# Shaping a nanobody against a Nudix hydrolase domain

The target is a Nudix hydrolase domain-containing protein from the Parcubacteria group, and the sequence used here may be just one domain of it. The binding site consists mainly of a loop and the strand that follows it, a surface that mixes hydrophobic and acidic side chains.

Target sequence: MSLRHAAAIIIRDQKVLLIKRSDQEDSEPNKWCAPNETLKEGERPADGVVRGVKEELAMRFTIEKQLLDHAYQEHTTFVFVGTADGDIVPALDEVSEYGWFSYGDAKQLVFAYDYDKVIENLHTLGLIEN

Starting nanobody (VHH): QVQLQESGGGLVQAGGSLRLSCAASGSSFRIDSAGWYRQAPGKEREQVAGISSGGTTVYADSVKGRFTISRDNDTVYLQMNSLKPEDTAVYYCAALLRVDGRDRVRVAYWGQGTQVTVSS

Structure prediction before any mutation:
């Protein structure tokens, strides 16, 4: 079981792409997060996030910068900001909803794994607005 | 309530073909993206094919070249050619529908499934 994860912060028009976890997920079902992936042993976080976005959404993620790591319990998530190319073809067995959220709209969601803290940081950095 | 309904399943000899259809019942809607999934007894459900609102398709390696996903505004299709016994499963349609008044949010709906059985 890996304690290392990577998350993709995909921003368009000052809104962030968020997904809702399927009710079939073992952990934190029906809660919102950024697209994320558990890293394989020895996998570089940047490689893992690109792989995860391709697997979950069928998009090509291009990293522009890395933000502070996000800690949740003993887990560490490496957080990358960037752009994604391609149409969204979500893996519907893992993702039950998706949308593009302003900060104000995102504040109303119930987040998995303390991702509300990630959202607050995006707003503080000026990457998303009300 | 919106429900997706699969049709076109059944029993077919190996090497044969079937065409599955998936349509929503209830009220008017627009399909954003959709996919076909299958579950054989004792196995996890797997994505077979997916299609975006813009027509981009993805396929599981096990069905590439044999299955074709397509769509119109109201219906999603799966053409299954050169069927093998390993394709035997319950096939489910899933689609993201645009929520009325909330264009930025897409919500997934699932069908009840249709049995496909491929005999040797």

Residues are numbered sequentially along each chain, not by an antibody scheme. However believable they look, all structures and binding effects here are computed, not measured.

At the start, the binder's third variable loop, CDR3, pairs with the target strand through backbone hydrogen bonds. Binder A94 and L96 join framework residues Y37 and W110 around target L92, while CDR2 meets target D87. Each variant is built on the incumbent, the best design so far, and compared with it.

## CDR3 along the target strand

The first variant combines A95Y and A108H. Binder A95 only grazes target L92, while A108 rests against target S96 and shares a backbone hydrogen bond with it.

Predicted binding is weaker, and the starting design stays. The variant cannot be placed reliably on the target, so there are no new contacts to inspect. Either ring might crowd a space that suits alanine.

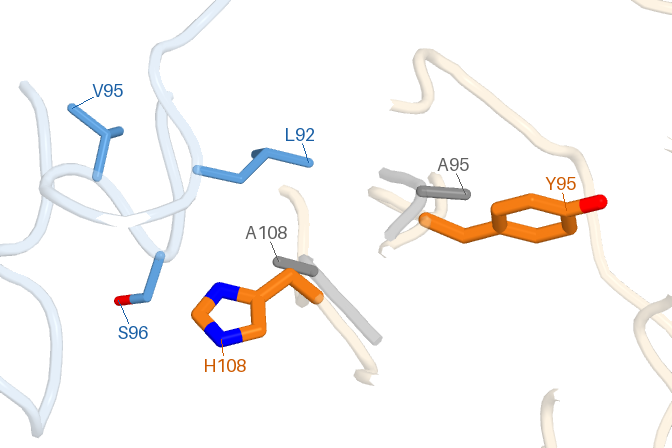
A95Y and A108H near target L92, V95 and S96, with old side chains in gray, new ones in orange and target residues in blue. In every panel, a dashed line is a polar contact in that particular model; the text counts only contacts that most of the models share.

Next come R106F and A108Y. Binder R106 lies against target Y98 and A108 against target S96, each with a backbone hydrogen bond to its partner.

Predicted affinity is essentially unchanged, and neither substitution is kept. F106 contacts target E97 and Y98, while Y108 touches target L92 and S96 and hydrogen bonds to S22 and the L92 backbone. Both original backbone bonds disappear, however, and other contacts shift. The gains and losses may simply cancel.

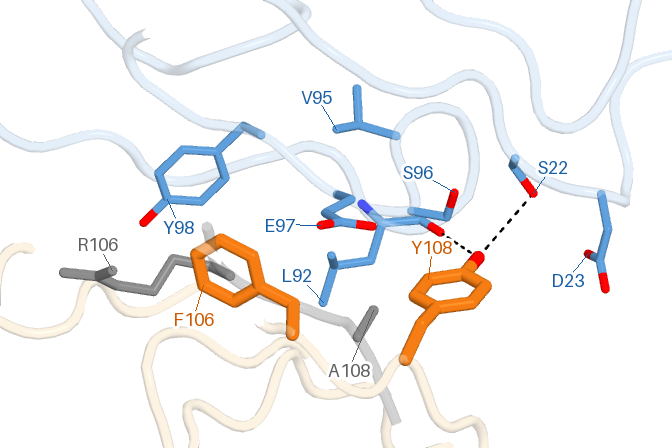
R106F and A108Y with target S22, L92, S96, E97 and Y98.

A94L and V107Q enlarge two CDR3 residues, the first in contact with target L92 and the second with target E97.

The modelled interaction gets much weaker, and the pair is dropped. No dependable bound arrangement emerges. Leucine may be too large to sit beside target L92, though the glutamine could also be responsible.

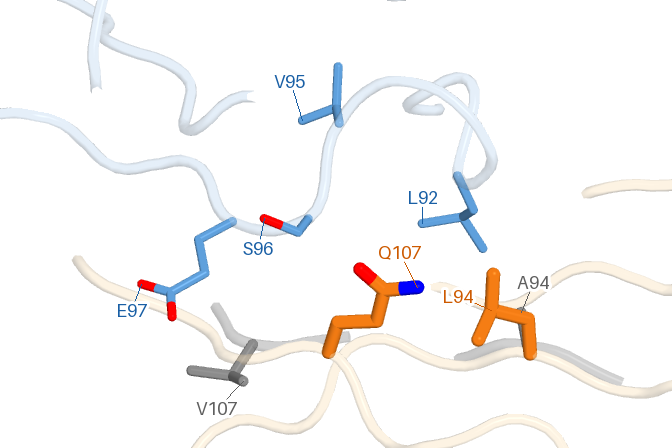
A94L and V107Q beside target L92, V95, S96 and E97.

Another variant pairs G101P with V107T. Binder G101 has no lasting contact with the target, and V107 leans on target E97.

The predicted effect is positive, making this the new incumbent. P101 makes no consistent contact either, and T107 still meets target E97, so the contacts do not explain the gain. Proline might stiffen the loop, or threonine might offer a valine-like shape better suited to an acidic neighbor.

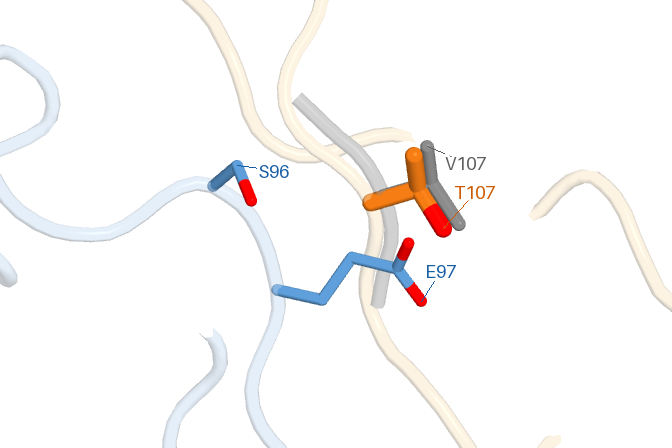
V107T next to target S96 and E97.

## CDR2 and the middle of CDR3

G54R and V105I alter separate loops. In CDR2, G54 just brushes target D87, while in CDR3, V105 touches target E97 and F101.

Predicted affinity is higher, and both substitutions carry forward. R54 now rests against target D87, and I105 reaches target W32 while retaining valine's partners. The extra carbon plausibly fills space beside the aromatic rings. Arginine's positive charge may also suit the aspartate, although no salt bridge appears.

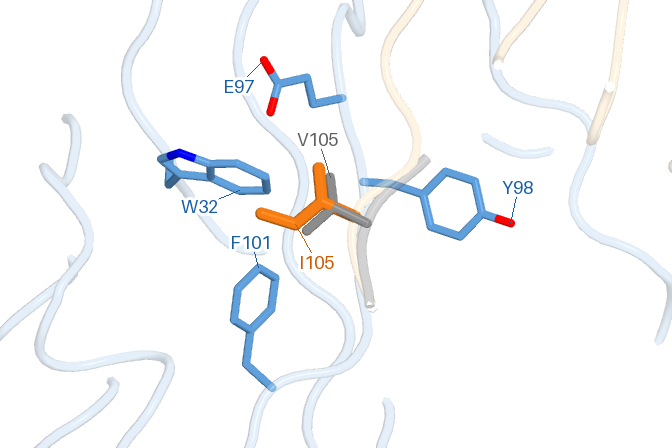
V105I among target W32, E97, Y98 and F101.

The next substitutions are V99I and R106Y. Binder V99 has no regular partner on the target, whereas R106 meets target Y98 through both packing and a backbone hydrogen bond.

Together they are predicted to strengthen binding, and they join the incumbent. I99 gains no steady contact, and Y106 keeps the same interactions as arginine, leaving the cause open. Tyrosine may fit the target's aromatic ring better, or isoleucine may help shape the loop.

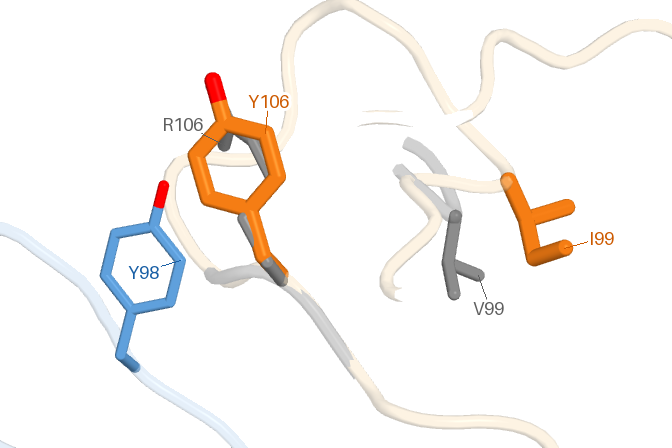
R106Y and V99I, shown with target Y98.

## The target loop and Y98

A94M and L96W put larger side chains at the base of CDR3. Binder A94 touches target L92, and L96 nestles among target P90, L92 and Y98.

The predicted effect is negative, so the incumbent stands. W96 spreads across target P90 and V95 through Y98, while M94 only skims P90. Binder R45 gains a salt bridge to target D93, but Y37 and W110 lose their hold on target L92. The added bulk seems to displace that leucine from its hydrophobic seat, a loss that new contacts may not repay.

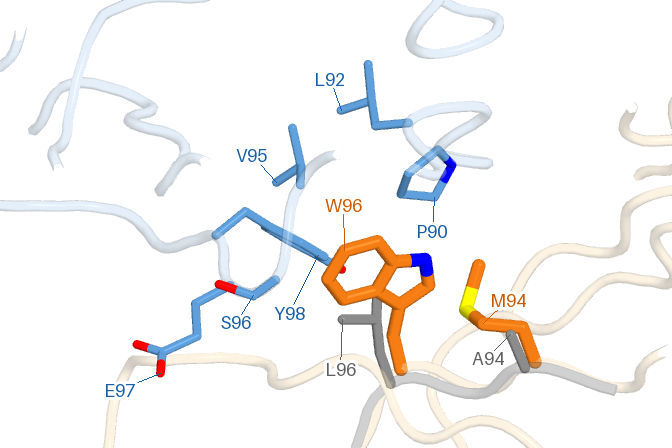
A94M and L96W with target P90, L92 and V95 through Y98.

R54G and Y106R restore two starting residues. In the incumbent, R54 contacts target D87, and Y106 lies along target Y98, backbone bonded to backbone.

Predicted binding is much weaker, and the reversions are discarded. G54 hardly reaches target D87, while R106 preserves both kinds of contact with Y98. This suggests that R54, Y106 or both make a real contribution in the model, without separating them.

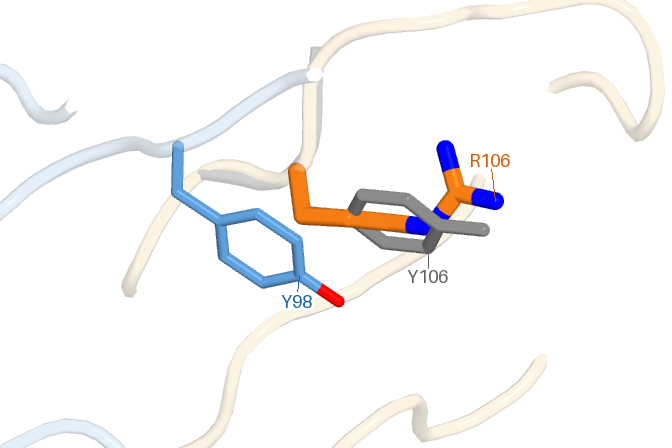
Y106R beside target Y98.

S33I in CDR1 comes with L96Q. Binder S33 sits at the fringe of target I88, V89 and P90, and L96 contacts target P90, L92 and Y98.

Predicted affinity is far lower, and the incumbent remains. The complex is too uncertain to read contacts from. Glutamine would bring a polar amide into a hydrophobic cluster, and isoleucine might crowd the target loop.

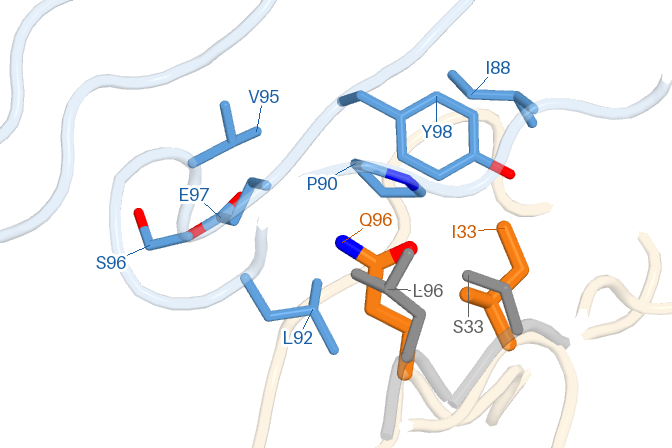
S33I and L96Q near target I88, P90, L92 and Y98.

## The aromatic patch and its acidic neighbors

I105G and Y106R change adjacent CDR3 residues. I105 touches target W32, E97 and F101, and Y106 pairs with target Y98.

The modelled interaction gets far weaker, so neither is adopted. Both new residues make only glancing contact, the backbone bond to target Y98 is gone, and binder T107 loses target E97. Since arginine keeps that bond in other designs, a likely reading is that glycine removes an anchor and loosens the whole stretch.

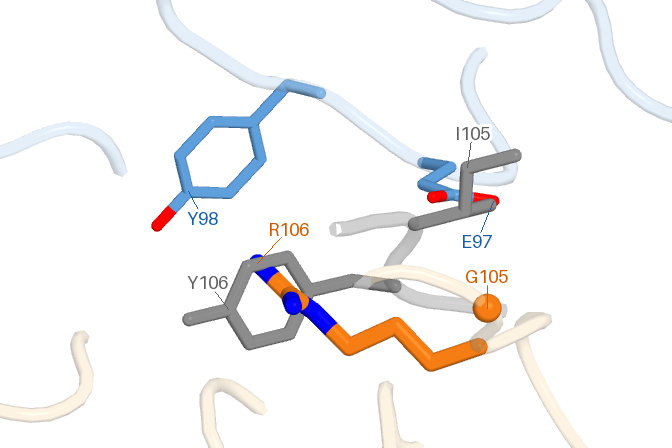
I105G and Y106R with target E97 and Y98, the old binder laid onto the new pose.

The following variant carries I51L and R104F. Binder I51 has only marginal contact with target V89. R104 forms a salt bridge with target D105, though it also lies near the similarly charged target K15.

The predicted effect is strongly negative, and the incumbent is unchanged. L51 remains peripheral, while F104 touches target F101 and D105 but cannot form a salt bridge. Losing that charge pair probably costs more than relieving the repulsion gains, although L51 could also disturb CDR2.

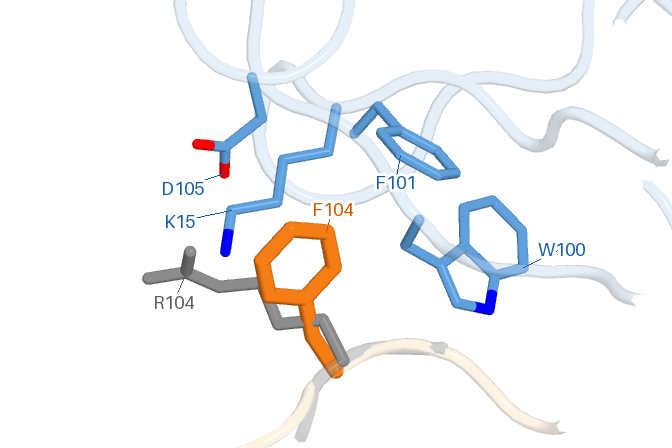
R104F among target K15, W100, F101 and D105.

## From the target strand back to D87

A94I is tried alongside Y106R, replacing the alanine against target L92 and the tyrosine paired with target Y98.

This combination is predicted to weaken binding greatly and is set aside. It yields no trustworthy placement. Leucine, methionine and isoleucine at binder position 94 have now all appeared in losing variants, which suggests limited room, though each came with a second substitution.

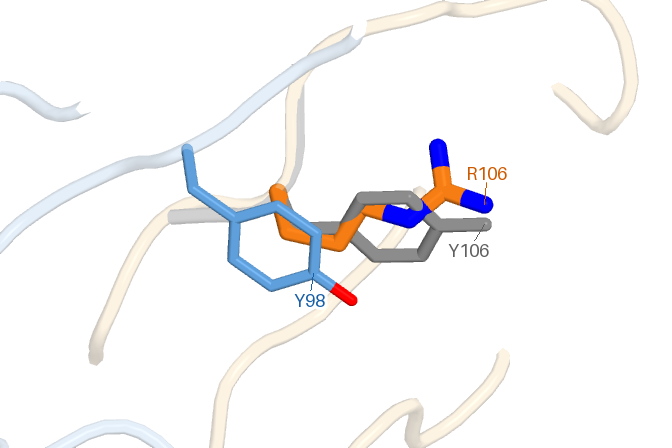
Y106R, shown with target Y98.

L96Y and I105L alter two hydrophobic contacts. Binder L96 meets target P90, L92 and Y98, while I105 meets target W32, E97 and F101.

Predicted affinity is much lower, and the incumbent holds. Y96 keeps leucine's partners and hydrogen bonds to the backbone of target V95, and binder T107 gains a hydrogen bond to target E97. L105, however, retains only F101. Isoleucine's branching may matter more than the added bonds, or tyrosine may fit less comfortably than its contacts imply.

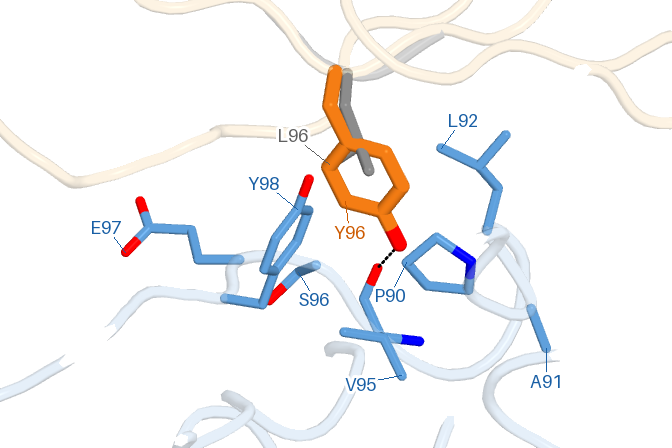
L96Y with target P90, L92, V95 and Y98.

R54S and I105T introduce small hydroxyl side chains. Binder R54 lies against target D87, and I105 spans target W32, E97 and F101.

Predicted binding is far weaker, and both are rejected. S54 hydrogen bonds to target D87. T105 hydrogen bonds to target E97 and touches Y98 and F101, but misses W32, while binder T107 loses its E97 contact. The new bonds, which must compete with water, probably fail to replace the lost packing.

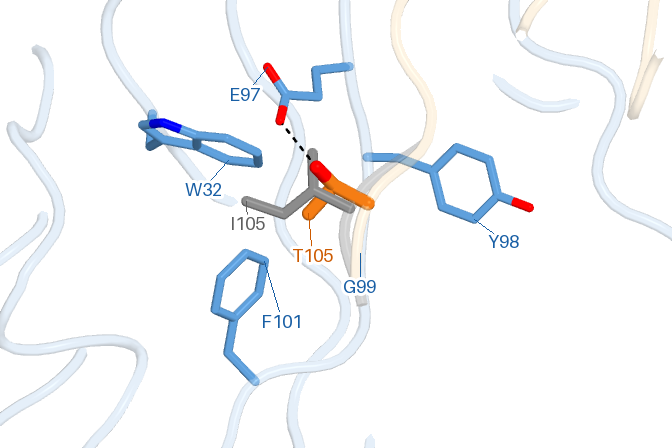
I105T near target W32, E97, Y98 and F101.

S52L and R54K both sit in CDR2. The two original residues contact target D87, and S52 also hydrogen bonds to it.

The modelled interaction gets much weaker, leaving the incumbent in place. No reliable complex is available to explain why. Leucine cannot supply serine's side-chain hydrogen bond and may crowd the aspartate, while lysine keeps arginine's charge but not its shape.

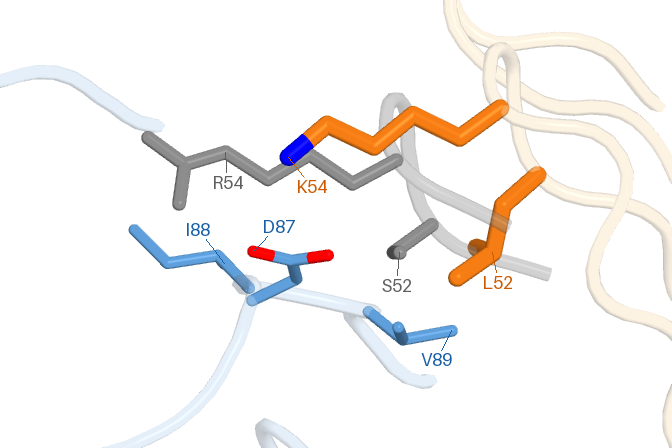
S52L and R54K beside target D87, I88 and V89.

## The whole interface

The best design carries G54R, V99I, G101P, V105I, R106Y and V107T. Its predicted binding is much stronger than that of the starting nanobody, and its interface is modelled with confidence.

Final sequence: QVQLQESGGGLVQAGGSLRLSCAASGSSFRIDSAGWYRQAPGKEREQVAGISSRGTTVYADSVKGRFTISRDNDTVYLQMNSLKPEDTAVYYCAALLRIDPRDRIYTAYWGQGTQVTVSS

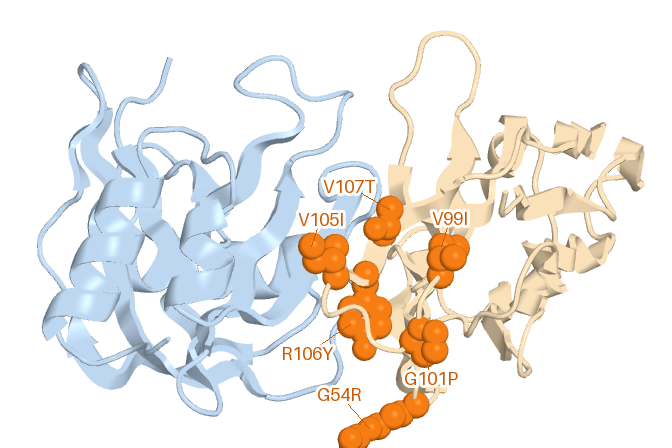
The final complex, with the target in pale blue, the binder in pale orange and side chains that differ from the start as orange spheres.

Because substitutions come in pairs, preferences at single positions remain inferences. Around target L92, the predictions favor a small A94 and a medium-sized, hydrophobic L96, flanked by binder Y37 and W110. Along the strand, they favor backbone pairing from binder Y106 and A108 to target Y98 and S96, with a compact T107 between them. Binder D32 adds a hydrogen bond to target Y98, though it is never varied.

Beside target W32 and F101, the favored side chain is the branched, hydrophobic I105. Acidic sites take polar or positive partners: binder R104 for target D105, and binder S52, R54 and T56 for target D87. The predictions argue against adding bulk at binder positions 94 and 96, trading hydrophobic packing at 96 or 105 for polar groups, and putting hydrophobic side chains where S52 and R104 meet the target's aspartates.